Engineer: Which surface does this nanobody cover? The target is a molybdopterin cofactor sulfurase domain containing protein from Gammaproteobacteria, possibly just one domain of it.

Target: MSRFLSNIQAGRLEWIGLRPERQAPMRVVEQALAIADRGLQGDRRAVGSKGAARQITIISDEFIQSIAENLGREFISPDLLRRNLVVSGLKLNALHYQYIQIGDAVFQLTATCHPCSRMDSTLGEGGLAAMLGYGGMCANIIESGKIQCGDTVLYLPPGTYQDRQMILC

Starting nanobody: QVQLQESGGGLVQAGGSLRLSCAASGYTFSAYPTGWYRQAPGKEREFVAAINLGGIAVYADSVKGRFTISRDNAKNTVYLQMNSLKPEDTAVYYCAAVLIADWDQPTYWGQGTQVTVSS

A model of the two together, with the target as the first chain:
Amino acid sequence: MSRFLSNIQAGRLEWIGLRPERQAPMRVVEQALAIADRGLQGDRRAVGSKGAARQITIISDEFIQSIAENLGREFISPDLLRRNLVVSGLKLNALHYQYIQIGDAVFQLTATCHPCSRMDSTLGEGGLAAMLGYGGMCANIIESGKIQCGDTVLYLPPGTYQDRQMILC
Amino acid sequence: QVQLQESGGGLVQAGGSLRLSCAASGYTFSAYPTGWYRQAPGKEREFVAAINLGGIAVYADSVKGRFTISRDNAKNTVYLQMNSLKPEDTAVYYCAAVLIADWDQPTYWGQGTQVTVSS
């Protein structure tokens, strides 16, 4: 582990949602199985081809609150945002192409997850605009494992995870 | 069955303190924001305070600095610590949660607890 990154605070997994079908309501769960190269078991994306570019979506609790403020509301239910995971206490969008561990699973953050045009119908007028820049991150699952609400979200510095990948070869 | 049960209301002199509790059941409490609202006789229900999943709190301007919202996920309970109470704080206080995709308003309400602040 790089000593220059040892002071990065750990986050917490606050919420897990599955998308069983396109446009169906989110199914909120307390734990899930993350499946490498696929997605969360029970999520519609987990049924697709291995190696898809967008296997899971992650948003911070802090961003959800910012969206609520942009809409002039006290709070927003996480269900409305159609992200799989809500995390707190970590600057998720600063970790492009970096790795995080949640429970037994490892994820690589791959891209900013842009809100879709349907957000105006879901969040009401101005919903898409309120979410711009606050949509969270898309990620790939690198190592399978169980995750559950309350798990620590750990940033894995590049040297630490690269060593793991070299061993697997 | 979603239930929100408020307690801790009562009669208190101006400048005093009360702590309200809201016990939640019938849903995954930790997965949703919870808020406090209040309604004085003849007035519309107004927002007081809310707390989200990660503990970020929001307050109405009229209570900032005097009221503190907190939550205890192990007990499925939200608290409202009310300090420096004024007669204008007299109202029925309601706990509310947003569980379903309703972007405008809380989905479920408690029955309320009366707070009366005497001068």

Analyst: It covers the target's loop from R73 to S77, helical residues including D61, Q65, P78 and D79, and strand residues E14 and W15. Numbering runs sequentially along each chain, without an antibody scheme. Every structure and outcome here is computed, not measured.

Engineer: With the starting nanobody as the baseline, is G54L harmful or helpful to the complex?

Analyst: Very harmful, by prediction. The backbone of G54, in CDR2, hydrogen-bonds to target D61. With leucine, no reliable pose emerges, perhaps because there is little room.

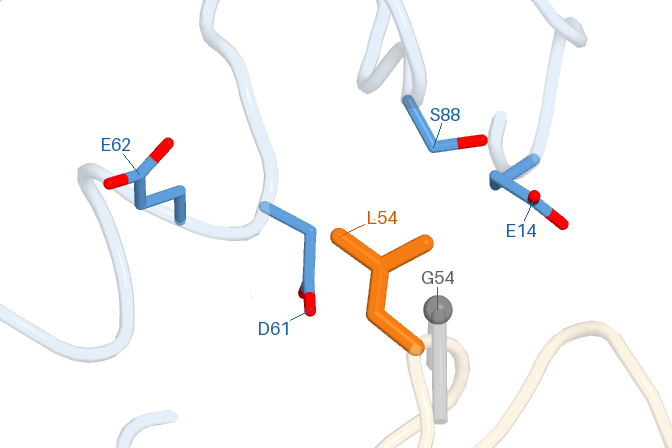
G54L near E14, D61, E62 and S88, with the old side chain gray, the new one orange and target residues blue. Only one of the repeated predictions is pictured each time, with dashes for its possible hydrogen bonds; the description keeps to bonds found in a majority of the models.

Engineer: Is V98W expected to increase affinity?

Analyst: No, a large decrease is expected. V98 in CDR3 rests against target F75. Tryptophan may be too bulky there, though the complex is too uncertain to show how.

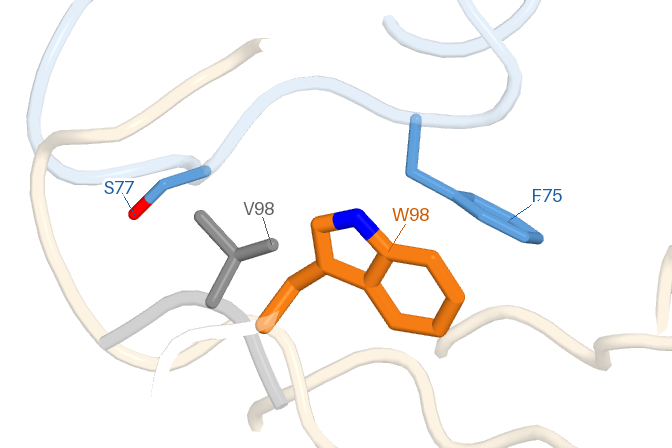
V98W beside target F75 and S77.

Engineer: Would the nanobody bind better or worse after G54S?

Analyst: Neither, it should be similar in the model. Serine keeps the backbone bond to target D61 and adds side-chain bonding and packing there. Binder L53 also bonds to D61, but binder I56 loses target Q65, so the changes may cancel.

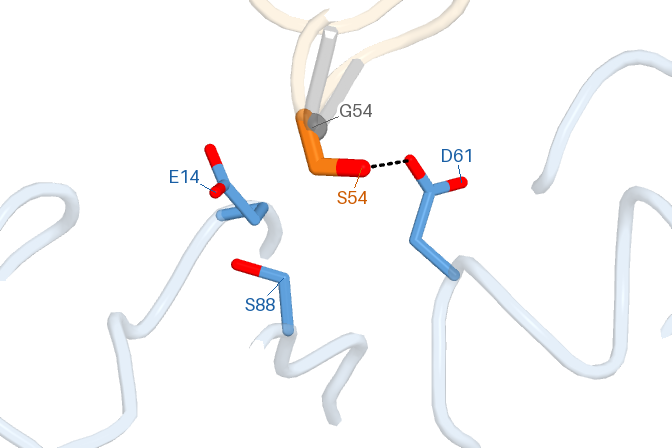
G54S with target E14, D61 and S88.

Engineer: Does N52T improve binding?

Analyst: Yes, it is predicted to, and it becomes the baseline. Threonine preserves this CDR2 position's hydrogen bond to target D61, and both it and binder V58 now lie against target Q65. That added packing plausibly explains the gain.

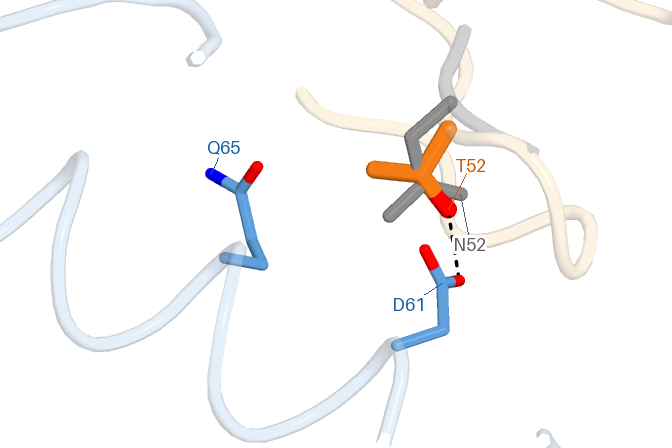
N52T with target D61 and Q65.

Engineer: Would you expect I100V to loosen the hold?

Analyst: No, the predicted hold is about the same, so the baseline stays. I100 in CDR3 only grazes target S77 and L80, leaving little to lose. Valine makes no lasting contact, while binder W103 gains a backbone hydrogen bond to target R73.

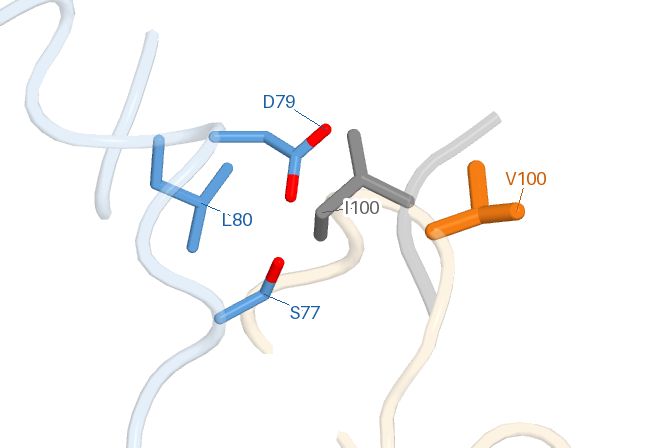
I100V near target S77, D79 and L80.

Engineer: Can you tell me whether S30Y+T52S improves or worsens binding?

Analyst: It improves predicted binding, and both mutations join the baseline. In CDR1, S30 hardly reaches target E30, whereas tyrosine packs against target C149. S52 retains threonine's contacts with target D61 and Q65, although binder V58 loses Q65. The new aromatic contact may help, but neither mutation is isolated.

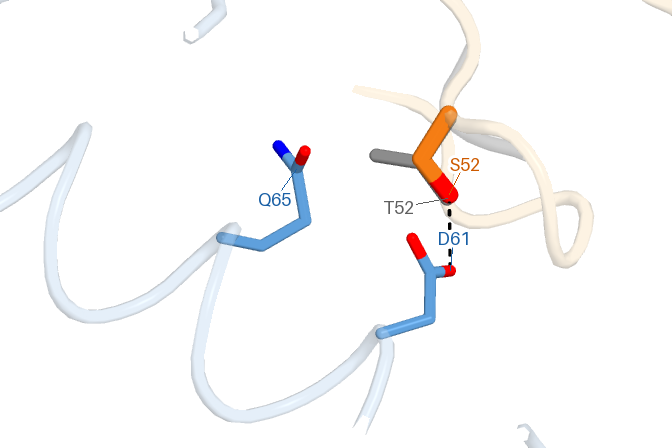
T52S with target D61 and Q65.

Engineer: Is I56Y+W103L harmful or helpful?

Analyst: The prediction is very harmful. In CDR2, I56 touches target D61, E62 and Q65, and tyrosine keeps only Q65. In CDR3, leucine keeps target R73 and L123 and adds L80, but loses tryptophan's G124 contact and backbone bond to R73. Either mutation could be responsible.

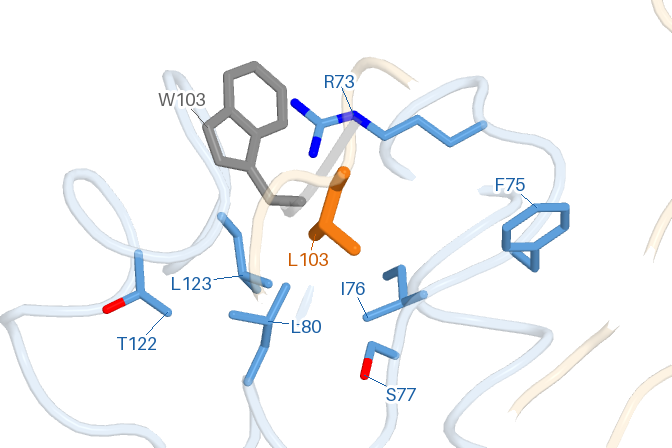
W103L among target residues including R73, L80 and L123.

Engineer: Is A31I expected to raise affinity?

Analyst: No, a steep drop is expected. This CDR1 position trades its backbone hydrogen bond to target W15 for packing against C149. Binder P33 and L53 gain contacts with target P78 and V86, respectively, which apparently cannot compensate.

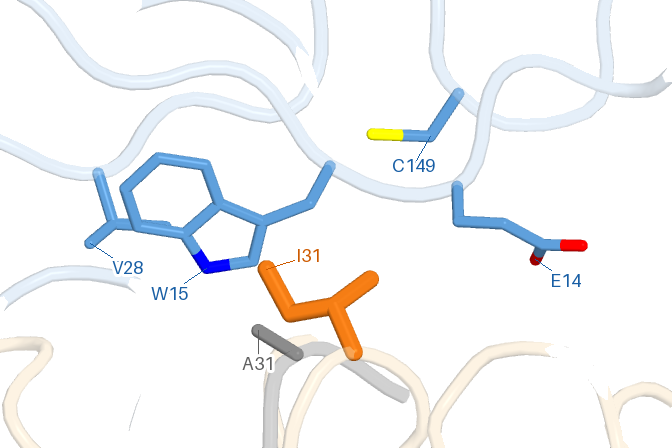
A31I near target E14, W15, V28 and C149.

Engineer: Would binding be better or worse after A50I+V98S?

Analyst: Worse, according to the model. Both positions still touch target F75, and I50 in CDR2 also reaches target E74. Isoleucine might crowd the site, or polar serine might suit the ring poorly, but the contacts don't settle it.

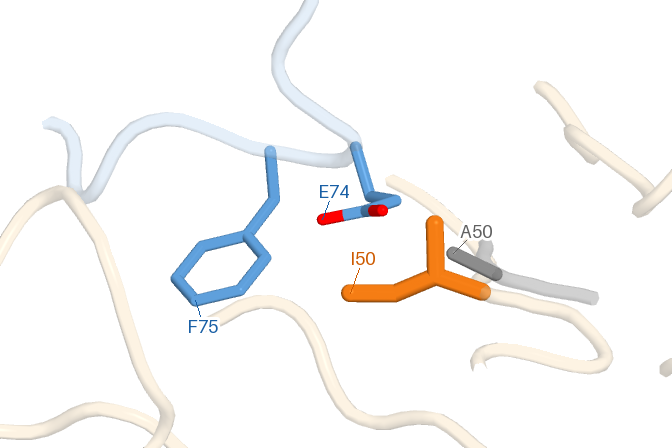
A50I beside target E74 and F75.

Engineer: Does I100G improve binding?

Analyst: Yes, computed binding improves, making this the baseline. Where isoleucine merely brushes target S77, glycine forms a backbone hydrogen bond to it. Valine brings no such gain, so removing the branched side chain may let the backbone approach.

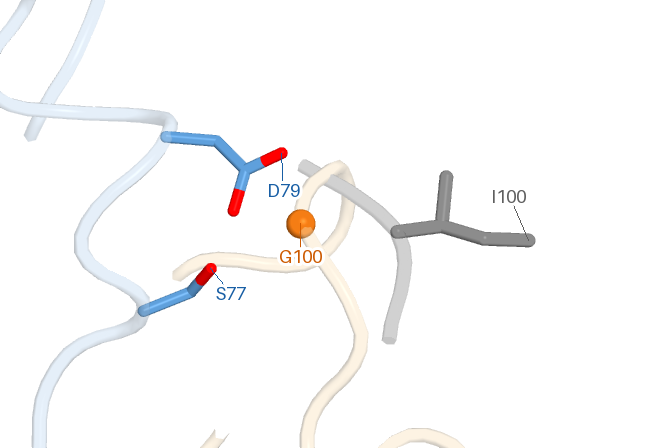
I100G with target S77 and D79.

Engineer: Would you expect V98G to loosen the hold?

Analyst: Yes, sharply, in the prediction. Valine's packing against target F75 disappears. Binder Y32 also loses target D79, and framework Y37 loses its hydrogen bond to target E74, suggesting that valine supports the surrounding interface.

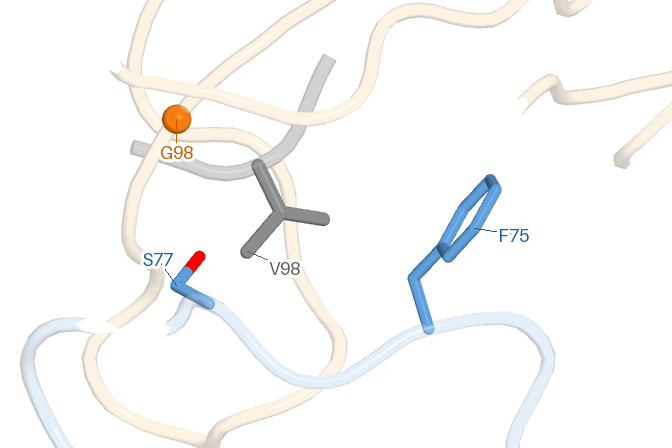
V98G beside target F75 and S77.

Engineer: Does T34K improve or worsen binding?

Analyst: It worsens modelled binding. T34 in CDR1 scarcely meets target F75, and lysine finds no stable partner. The effect may be indirect: binder Y37 loses target E74 and binder I56 loses target D61, although binder L53 gains a backbone bond to D61.

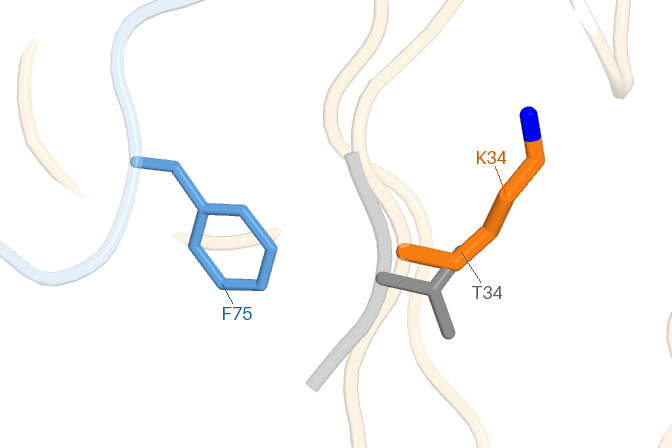
T34K near target F75.

Engineer: Is V98D harmful or helpful to the complex?

Analyst: It is predicted to be very harmful. Aspartate still touches target F75, as valine does, but burying a charge against a nonpolar ring probably costs favorable interactions with water.

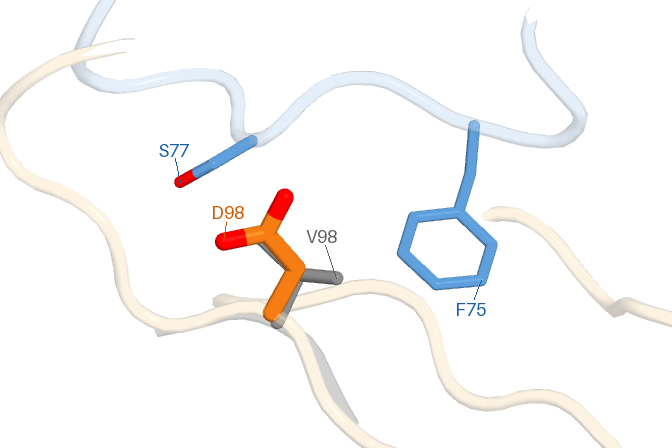
V98D beside target F75 and S77.

Engineer: Is Y30S+V98G expected to increase affinity?

Analyst: No, a decrease is expected. Position 30 gives up target C149 and only skims E14. Position 98 goes from packing against target F75 to faint contact with F75 and S77, while binder P106 picks up F75. That might explain why the loss is milder than with V98G alone.

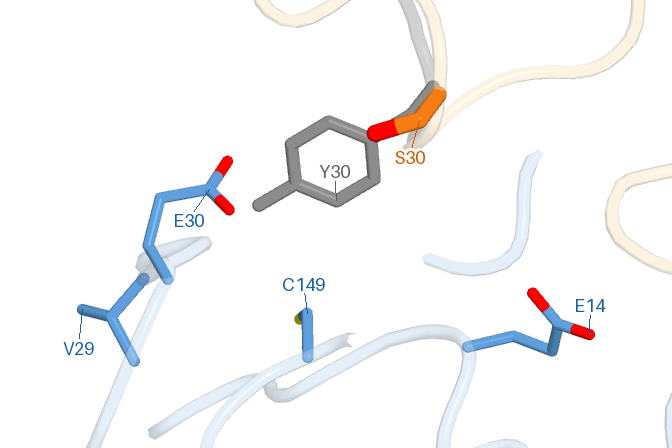
Y30S near target E14, V29, E30 and C149.

Engineer: Would the nanobody bind better or worse after Y32H+P33S?

Analyst: Far worse, the model suggests. In CDR1, Y32 lies against target P78 and D79 and hydrogen-bonds to D79, while P33 contacts target F75 and I76. The variant cannot be placed reliably, and the mutations' effects cannot be separated.

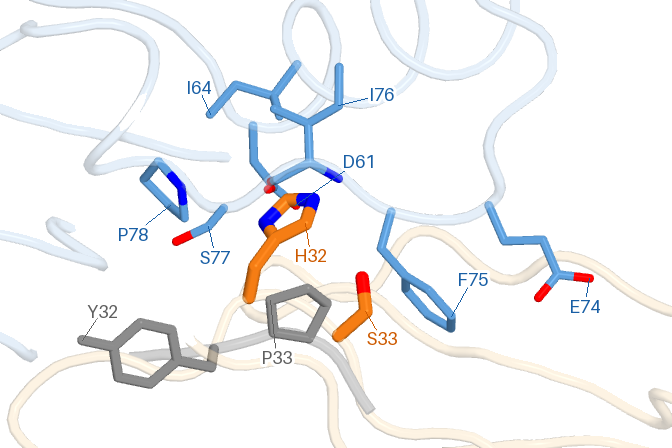
Y32H+P33S with target residues including F75, I76 and P78.

Engineer: Does Y32D improve binding?

Analyst: No, predicted binding is far worse, with no dependable pose. Aspartate removes the ring that covers target P78 and would put a negative charge near target D79, so lost packing and repulsion are both plausible.

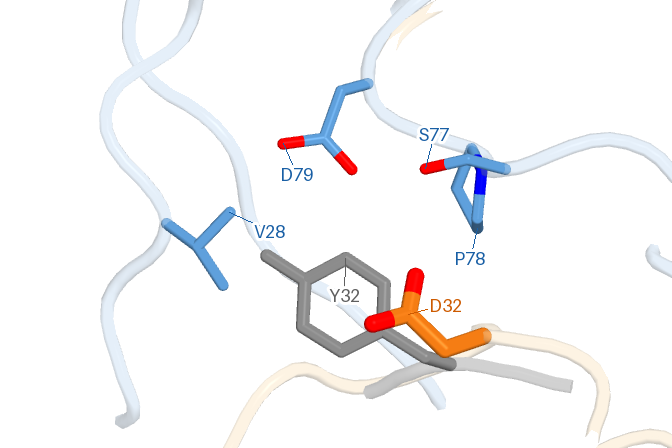
Y32D laid onto the baseline's pose, near target V28, S77, P78 and D79.

Engineer: Would you expect G54V to loosen the hold?

Analyst: Yes, a much looser hold is expected. Glycine bonds to target D61 through its backbone, whereas valine leaves the placement uncertain. Since serine is tolerated and leucine is not, this spot seems to exclude branched, nonpolar side chains.

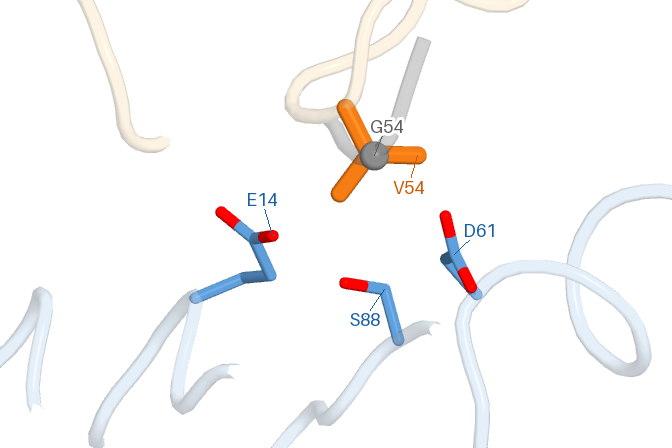
G54V near target E14, D61 and S88.

Engineer: Which design ranks best overall?

Analyst: The one carrying S30Y+N52S+I100G relative to the start. It is predicted to bind far better than the starting nanobody, with a confidently modelled interface.

Its sequence: QVQLQESGGGLVQAGGSLRLSCAASGYTFYAYPTGWYRQAPGKEREFVAAISLGGIAVYADSVKGRFTISRDNAKNTVYLQMNSLKPEDTAVYYCAAVLGADWDQPTYWGQGTQVTVSS

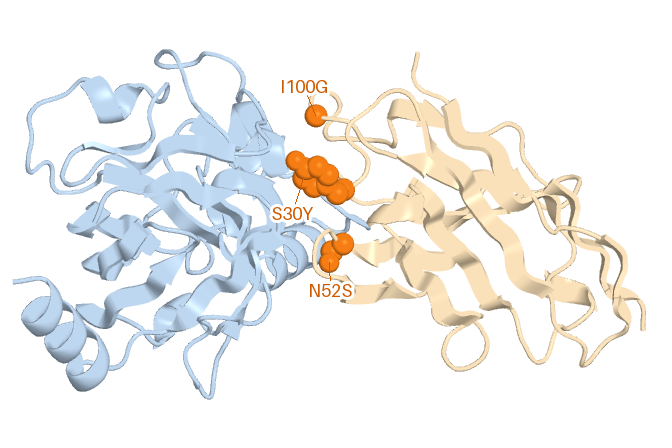
The whole final complex, with the target pale blue, the binder pale orange and side chains that differ from the start as orange spheres.

Engineer: What does this target want from a binder?

Analyst: The predictions favor compact nonpolar side chains around target F75, supplied by binder P33, A50 and V98. Aromatics line the same stretch: binder Y32 meets target P78 and D79, framework Y37 and F47 meet target E74, and binder W103 meets target R73, L123 and G124.

At target D61, they favor a small hydroxyl side chain at binder position 52 and glycine or serine at 54, with I56 packing alongside. Glycine at binder position 100 allows a backbone bond to target S77, and binder A31 and L53 engage target W15. Tyrosine at binder position 30 reaches target C149, though its own contribution is unresolved.

They disfavor leucine or valine at binder position 54, isoleucine at 31, aspartate at 32 and lysine at 34. Position 98 appears to need both the size and the nonpolar character of valine, since tryptophan, glycine and aspartate are all predicted to bind far worse.